User: The target is a dinitrogenase iron-molybdenum cofactor biosynthesis domain-containing protein from Campylobacterota.

Target sequence: MVVVIPVNNDNLEEAKITSFNDANFFLFLTLSTGAKIENYKFKKSFQDEMFDYIVVNNKNEELDEVFELGARALLARKNMYVEDIVEAIMFSELDEII

Starting nanobody, numbered sequentially along the chain: QVQLQESGGGLVQAGGSLTLSCAVSGLTSRVKAVGWFRQAPGKEREFVAAIRWRTQRTYYTDSVKGRFTISRDNAKNTVFLQMNSLKPEDTAVYYCAARTRLLSVLGIDEEDYDYWGQGTQVTVSS

A model of the two together, with the target as the first chain:
């Protein structure tokens, strides 16, 4: 499963979720069953690579392009660390935006 | 580098209580989780409990749920395992371990733990 998170920096351990406008990077996470991070990379945008989910920090994000790419969206809280988001995904604690 | 030192092991009667401590030192800013594992004689080492360092979310193996509590002292970089209603089956060497890598979020697999203490013996008599 590939999950994208807009983040404030390219340090996996310190990165926090941002809005699309405030993102310095889009983090691509490859997650296994049980939410283990198998691979990660930081990109400047999310449009040029396939993914299953994007995580957003507010419900008013513009998601038309995400849905046109065939991906889905999950709602996290503001200022969550990457590790906290991955944990929340594993416990199904993030609501999907439809 | 992260160092771990267990303390608080000993002999206790069945039904009794014991608190293990794990002092965590060194590059503690790199620690993502601390866990307790145990190894009974002739058995493989098994997961007991873990606590996420930042969130303090806790995880337990089924056989200790409701009896054991893992917690963290924020001021002293110390992790505790409060063991209540102890059974002879809880007799083991207890290890604390730290995970500094993000490759596993749950931290229930011992392969995900990269720093280990020397262990402390817990013996529960009938």
């Amino acid at each position: 499963m590939v999950v994208v998170i807009p983040v404030n920096n390219d340090n996996l351990e310190e990165a926090k979720i941002t809005s699309f406008n405030d993102a310095n990077f889009f983090l691509f996470l490859t997650l296994s069953t049980g939410a283990k991070i198998e691979n990660y990379k930081f990109k400047k945008s999310f449009q040029d690579e396939m993914f299953d989910y994007i995580v957003v920090n507010n419900k008013n994000e513009e998601l038309d392009e995400v849905f046109e790419l065939g991906a889905r969206a999950l709602l996290a809280r503001k200022n969550m660390y990457v590790e906290d988001i991955v944990e929340a995904i594993m416990f199904s604690e993030l609501d999907e935006i439809i | 580098q992260v160092q771990l030192q267990e303390s608080g092991g000993g002999l206790v009667q069945a039904g009794g209580s014991l608190t293990l401590s794990c002092a965590v030192s060194g590059l503690t800013s790199r620690v993502k989780a601390v866990g307790w594992f145990r190894q009974a004689p002739g058995k493989e080492r098994e997961f007991v409990a873990a606590i996420r360092w930042r969130t303090q979310r806790t995880y337990y193996t089924d056989s200790v749920k409701g009896r054991f509590t893992i917690s963290r002292d924020n001021a002293k970089n110390t992790v505790f395992l409060q063991m209540n209603s102890l059974k002879p089956e809880d007799t083991a060497v207890y290890y604390c371990a730290a995970r500094t890598r993000l490759l596993s979020v749950l931290g229930i697999d011992e392969e995900d733990y990269d720093y280990w203490g020397q262990g402390t013996q817990v013996t529960v008599s009938s």

All structures and binding changes here are computed predictions, unconfirmed by measurement.

Predict how leucine in place of the binder's Lys32, with isoleucine in place of Val105, affects complex formation.

Advisor: Complex formation is predicted to be strongly favoured, making this variant the current lead. The starting nanobody has no reliable modelled placement. Now Ile105 in CDR3 forms a backbone hydrogen bond with the target's Ala35 and nestles against Ala35, Val86, Glu87 and Met90, a largely nonpolar patch. Leu32 in CDR1 grazes the target's Glu13 and Glu83. Either replacement could be responsible.

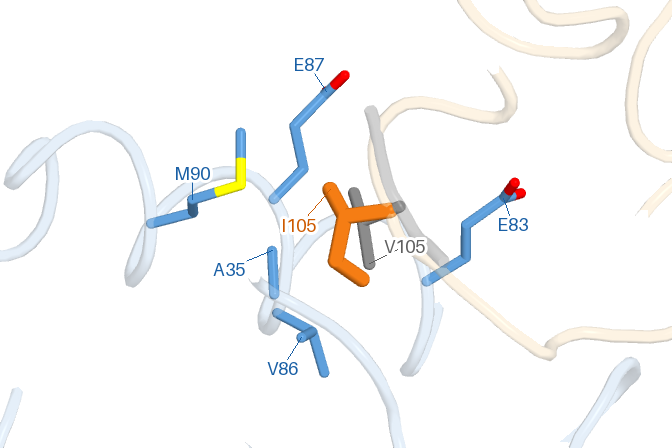
Isoleucine (orange) in place of Val105 (gray), with target residues Ala35, Val86, Glu87 and Met90 in blue. Only one of the repeated predictions is pictured each time, with dashes for its possible hydrogen bonds; the description keeps to bonds found in a majority of the models.

User: Isoleucine in place of Leu32, leucine in place of Arg54: good idea or bad for binding?

Advisor: Bad idea; predicted binding drops sharply. Arg54 in CDR2 hydrogen-bonds to the target's Glu13 backbone, lies against Tyr81 and forms a salt bridge with Glu83. Leucine keeps only the tyrosine contact. The binder's Arg30 takes over the arginine's interactions and Ile32 meets target Glu83, but binder Leu103 loses its backbone bond to target Ile37.

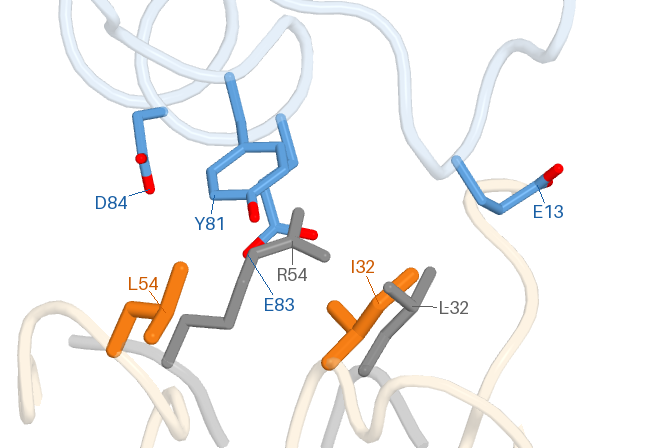
Leucine in place of Arg54 and isoleucine in place of Leu32, near target Glu13, Tyr81 and Glu83.

User: Classify serine in place of Arg30, with threonine in place of Leu106, as affinity-enhancing, affinity-reducing or neutral.

Advisor: Neutral in the prediction, so neither is kept. Position 30 has no stable target contact either way. Leu106 touches the target's Met90 and Phe91, while the smaller threonine reaches only Met90. Binder Ile105 adds contact with target Glu83.

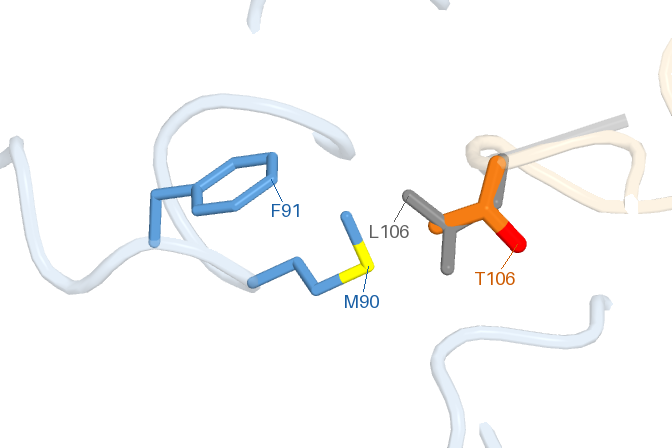
Threonine in place of Leu106, beside target Met90 and Phe91.

User: Does asparagine in place of Leu32, with tyrosine in place of Arg101, weaken or strengthen the association?

Advisor: It is predicted to weaken it greatly, leaving no dependable binding arrangement. In the current lead, both binder residues only brush the target's Glu13, with Leu32 also near Glu83. Such light contacts don't explain the loss.

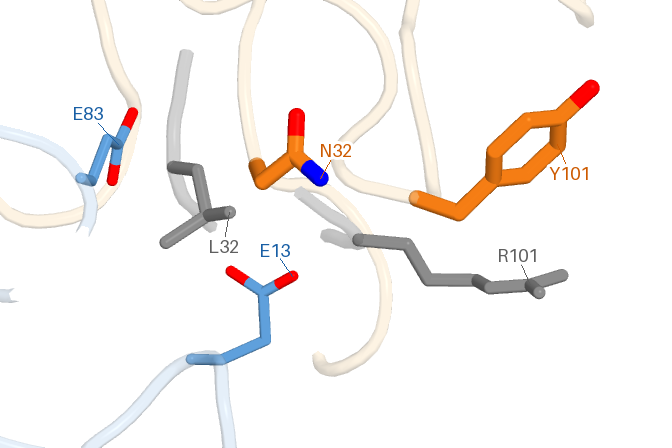
Asparagine in place of Leu32 and tyrosine in place of Arg101, with target Glu13 and Glu83.

User: I'm considering ordering glutamine in place of Leu32 with proline in place of Glu110. Does it bind better or worse than the current lead?

Advisor: Worse; modelled binding drops. Gln32 settles against the target's Glu83, as does binder Ile105, and binder Arg54 gains a salt bridge to target Asp84. Position 110 has no lasting contact either way. The contacts don't account for the drop, though proline might constrain CDR3 unfavourably.

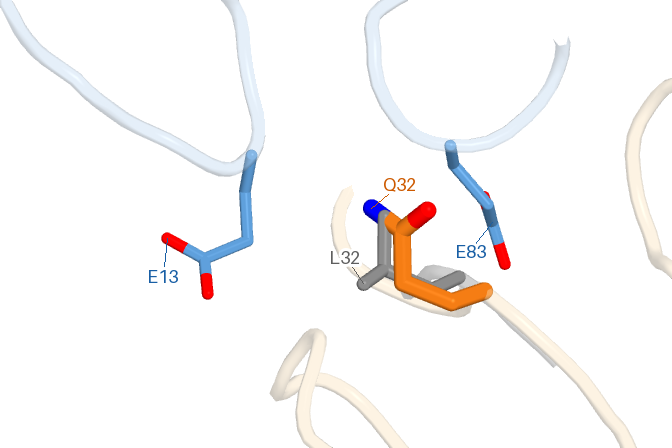
Glutamine in place of Leu32, near target Glu13 and Glu83.

User: Is phenylalanine in place of Arg101, with valine in place of Ile105, expected to keep, gain or lose binding?

Advisor: It is expected to keep it, and the current lead stays. Phe101 skims the target's Glu13, as arginine does. The shorter Val105 retains target Val86 and Glu87 but gives up Ala35 and Met90. Tolerance of valine hints that Leu32 matters in the first gain, unless phenylalanine compensates here.

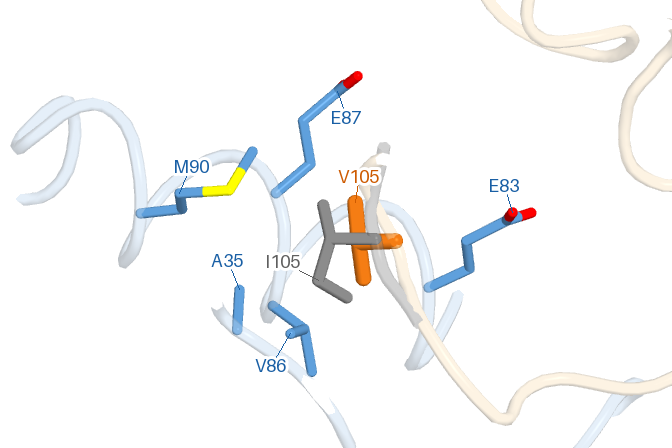
Valine in place of Ile105, with target Ala35, Val86, Glu87 and Met90.

User: Predict the effect on complex formation of methionine in place of Arg99 and threonine in place of Leu106.

Advisor: Formation is predicted to be strongly favoured, and both replacements enter the current lead. In CDR3, Met99 gives up arginine's salt bridge to target Glu83 without finding another partner, and Thr106 keeps target Met90 but loses Phe91. In CDR2, Arg54 gains a salt bridge to target Asp84, and Thr55 hydrogen-bonds to target Glu87, which loses its bridge to binder Arg52. Since the earlier Thr106 variant is neutral, removing Arg99 may be what lets CDR2 settle differently, though neither replacement is tested alone.

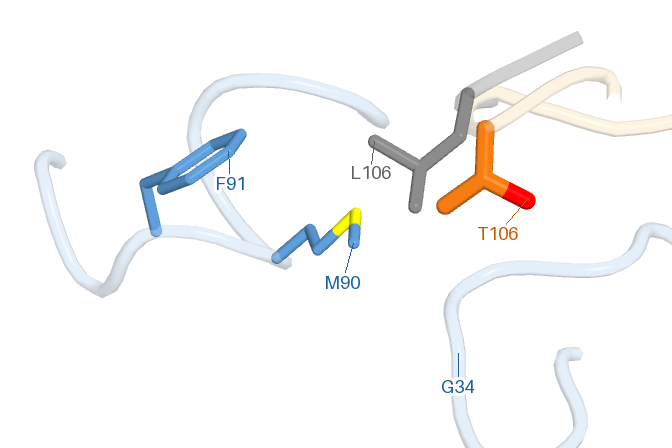
Threonine in place of Leu106, with target Gly34, Met90 and Phe91.

User: Glutamine in place of Arg54, valine in place of Leu103: good idea or bad?

Advisor: Bad idea; computed affinity falls steeply. Uncharged Gln54 loses arginine's contact with target Tyr81 and its salt bridges to Glu83 and Asp84. Val103 preserves the backbone bond to target Ile37, so position 54 is the likelier cause.

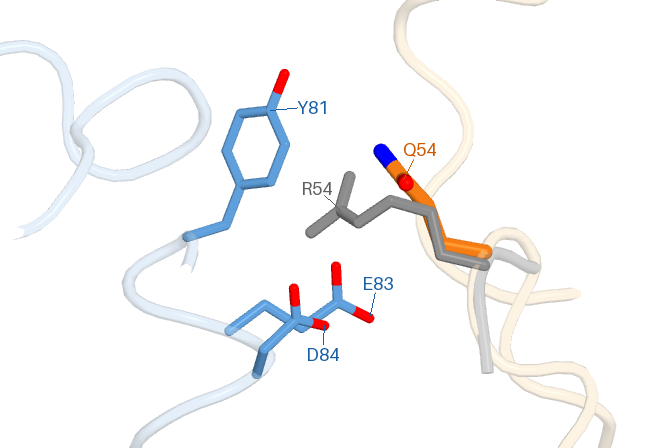
Glutamine in place of Arg54, with target Tyr81, Glu83 and Asp84.

User: How would you classify the effect on affinity of leucine in place of both Thr55 and Ile105?

Advisor: Strongly affinity-reducing, by prediction. Leu55 loses threonine's hydrogen bond to target Glu87 and puts a greasy side chain against Glu83, Asp84 and Glu87, probably a poor match. Leu105 covers the same patch as isoleucine, with a backbone bond to target Ala35. Binder Arg54 trades its bridge to target Asp84 for a bond to the Glu13 backbone, and binder Leu32 loosens from target Glu83.

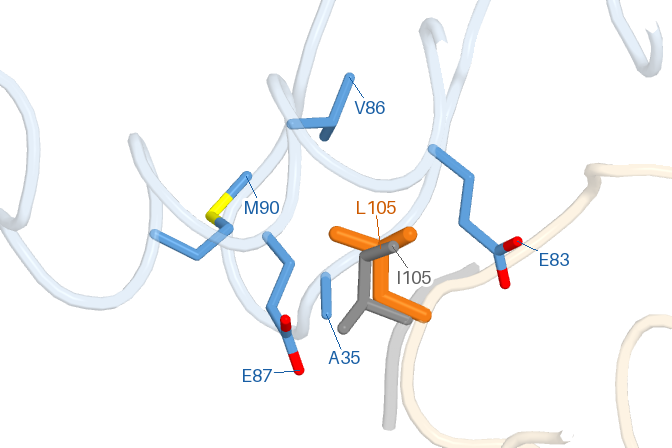
Leucine in place of Ile105, among target Ala35, Val86, Glu87 and Met90.

User: Does asparagine in place of Arg54, with tyrosine in place of Arg101, strengthen or weaken the association?

Advisor: It weakens the modelled association greatly. Short, neutral Asn54 scarcely reaches target Glu83, losing the salt bridges and the Tyr81 contact. Position 101 remains marginal beside target Glu13, which again points to the loss of binder Arg54.

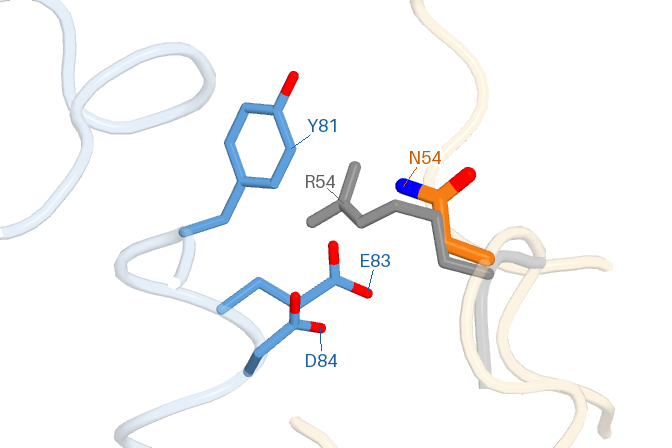
Asparagine in place of Arg54, with target Tyr81, Glu83 and Asp84.

User: If I order phenylalanine in place of Arg54 with glutamine in place of Asp112, is binding better or worse?

Advisor: Far worse, as predicted, with no trustworthy placement. The replacements remove the charges that pair binder Arg54 with target Glu83 and Asp84, and binder Asp112 with target Lys36. Both losses may contribute.

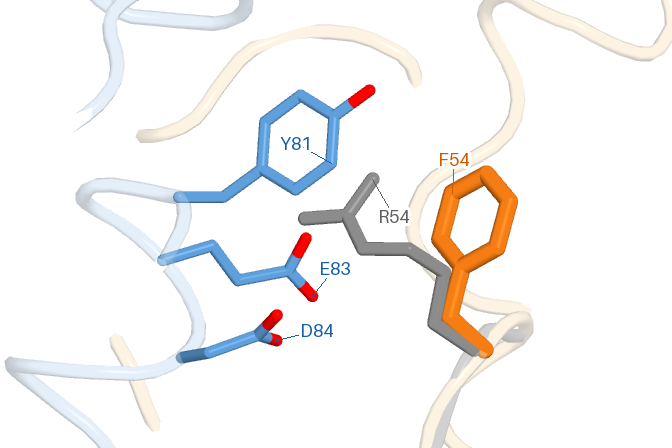
Phenylalanine in place of Arg54, overlaid on the current lead's pose, with target Tyr81, Glu83 and Asp84.

User: Should lysine in place of Leu102, with glycine in place of Asp109, keep, gain or lose binding?

Advisor: It is expected to lose a great deal, and its placement becomes uncertain. Leu102 in CDR3 sits among the target's Leu12, Glu13, Ile37, Val82 and Glu83, with a backbone hydrogen bond to Glu13. Lysine plausibly suits the nonpolar part of that pocket poorly, while glycine removes Asp109's salt bridge to target Lys36.

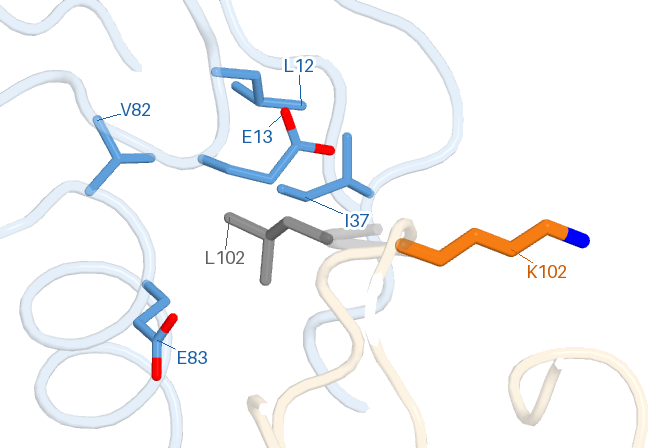
Lysine in place of Leu102, with target Leu12, Glu13, Ile37, Val82 and Glu83.

User: Predict how glutamine in place of Leu32 and valine in place of Ile105 affect complex formation.

Advisor: It is predicted to be strongly disfavoured. Leu32 rests against target Glu83 in the current lead, whereas glutamine only grazes Glu83 and Glu13. Val105 keeps isoleucine's partners with less bulk. These modest changes don't fully explain the drop.

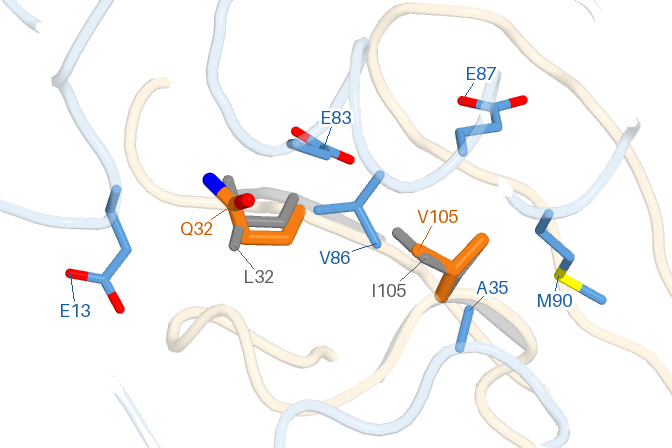
Valine in place of Ile105 and glutamine in place of Leu32, with target Glu13, Ala35, Glu83, Val86 and Met90.

User: Isoleucine in place of Tyr59, tyrosine in place of Arg101: good idea or bad?

Advisor: Neither, really. Predicted binding holds steady, and the current lead stays. Ile59 in CDR2 loses tyrosine's hydrogen bond to target Glu87 and its contact with Phe91, suggesting these are dispensable. Tyr101, like arginine, just brushes target Glu13.

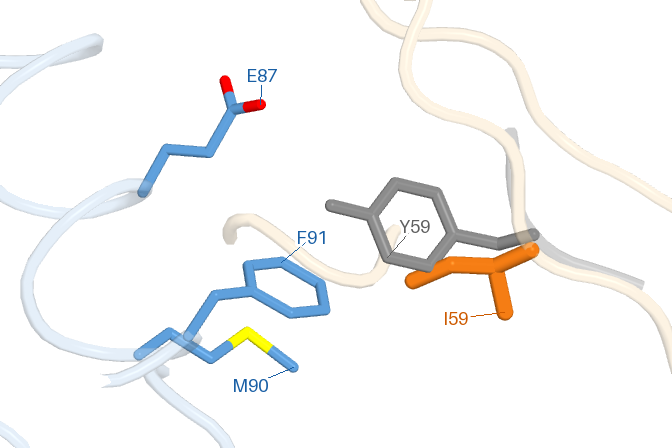
Isoleucine in place of Tyr59, with target Glu87, Met90 and Phe91.

User: Classify tyrosine in place of Ile105, with asparagine in place of Asp109: enhancing, reducing or neutral?

Advisor: It is computed to be strongly affinity-reducing. Tyr105 keeps isoleucine's partners, bonds to the target's Ala35 backbone and reaches Phe91. However, neutral Asn109 loses the salt bridge to target Lys36, and binder Arg54 loses its bridge to target Asp84. The wider contact apparently cannot offset those lost charge pairs.

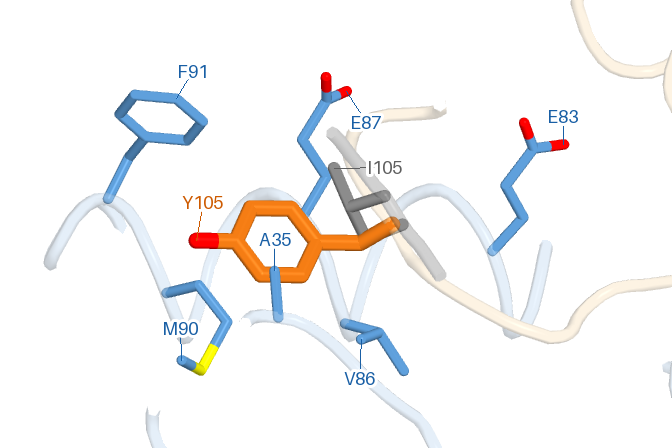
Tyrosine in place of Ile105, with target Ala35, Val86, Met90 and Phe91.

User: Does leucine in place of Arg54, with phenylalanine in place of Arg57, weaken or strengthen the association?

Advisor: It is predicted to weaken it severely. Leu54 still touches target Tyr81 and Phe57 touches target Phe91, but the salt bridges vanish: Arg54's to target Glu83 and Asp84, and Arg57's to target Glu87 and Glu93. Binder Arg30 again steps in at target Glu13, Tyr81 and Glu83, without rescuing the variant. This acidic surface seems to need positive charge from CDR2.

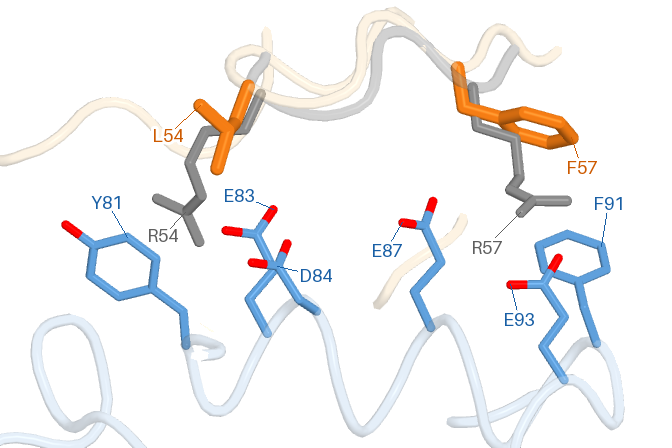
Phenylalanine in place of Arg57 and leucine in place of Arg54, with target Tyr81, Glu83, Asp84, Glu87, Phe91 and Glu93.

User: I might order aspartate in place of Arg101 with valine in place of Ile105. Better or worse than the current lead?

Advisor: Much worse in predicted binding. Asp101 brings a negative charge close to target Glu13, and Val105 loses target Ala35 and Met90. Binder Tyr59 gains contact with target Met90, and binder Glu111 pairs with target Lys36. Repulsion is a plausible cause, since Val105 alongside Phe101 is neutral, albeit in an earlier lead.

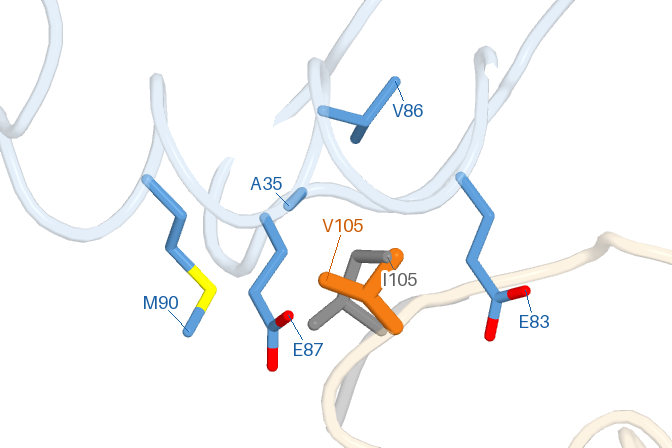
Valine in place of Ile105, beside target Ala35, Val86, Glu87 and Met90.

User: Is alanine in place of Thr58, with phenylalanine in place of Tyr59, likely to keep, gain or lose binding?

Advisor: It is expected to gain binding, and becomes the current lead. Position 58 makes no persistent target contact before or after. Phe59 keeps its ring against target Phe91 but lacks the hydroxyl that bonds to Glu87. The contacts don't explain the gain or show which replacement supplies it.

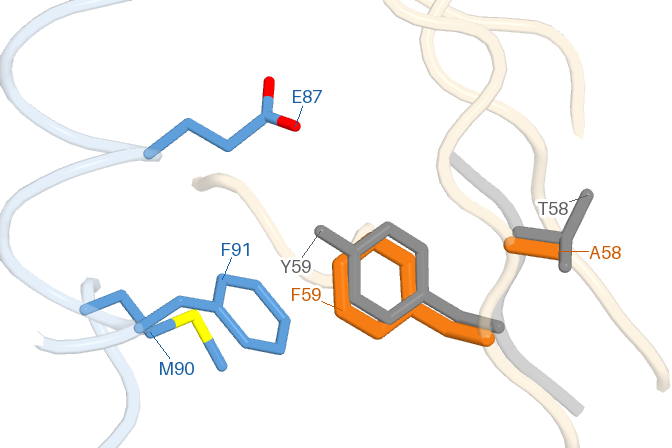
Phenylalanine in place of Tyr59 and alanine in place of Thr58, with target Glu87, Met90 and Phe91.

User: Predict the effect on complex formation of asparagine in place of Arg101 and valine in place of Asp109.

Advisor: Formation is predicted to be strongly disfavoured, with no credible docked arrangement. Arg101 only skims target Glu13, whereas Asp109 forms a salt bridge with target Lys36 that valine cannot make, probably the greater loss.

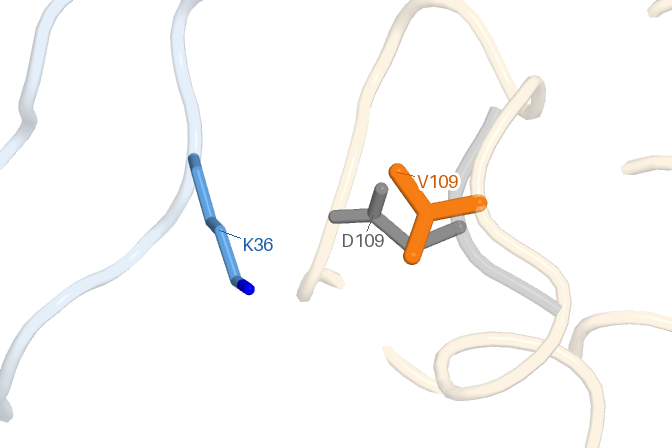
Valine in place of Asp109, with target Lys36.

User: Which design is best overall?

Advisor: The current lead, predicted to bind far better than the start, with a confidently modelled interface. It carries Leu32, Ala58, Phe59, Met99, Ile105 and Thr106.

Its sequence is: QVQLQESGGGLVQAGGSLTLSCAVSGLTSRVLAVGWFRQAPGKEREFVAAIRWRTQRAFYTDSVKGRFTISRDNAKNTVFLQMNSLKPEDTAVYYCAAMTRLLSITGIDEEDYDYWGQGTQVTVSS

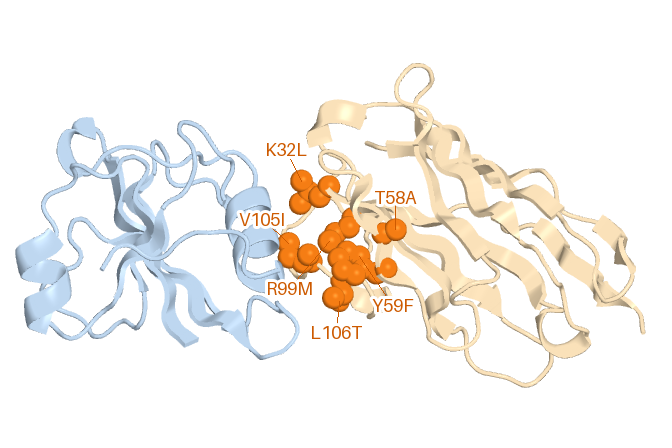
The final complex, with the target pale blue, the binder pale orange and side chains that differ from the start as orange spheres.

User: What does this target want from a binder?

Advisor: The predictions favour a positively charged, polar CDR2 facing the target's acidic helix. The binder's Arg52 pairs with target Glu83, its Arg54 with Glu83 and Asp84, and its Arg57 with Glu87 and nearby Glu93, while its Thr55 hydrogen-bonds to Glu87.

In CDR3 they favour aliphatic side chains: Leu102 among target Leu12, Ile37 and Val82, and Ile105 against target Ala35, Val86 and Met90. Binder Leu103 supplies a backbone bond to target Ile37, and acidic Asp109 meets target Lys36. Outside CDR3, Leu32 rests against target Glu83 and Phe59 against target Phe91.

Because the replacements come in pairs, advice on single positions is inferred. The predictions argue against replacing the binder's Arg54, Asp109 or Leu32, as every such variant fares worse. With less evidence, they also discourage a charge at 102, an acid at 101, and nonpolar side chains at 55 or 57.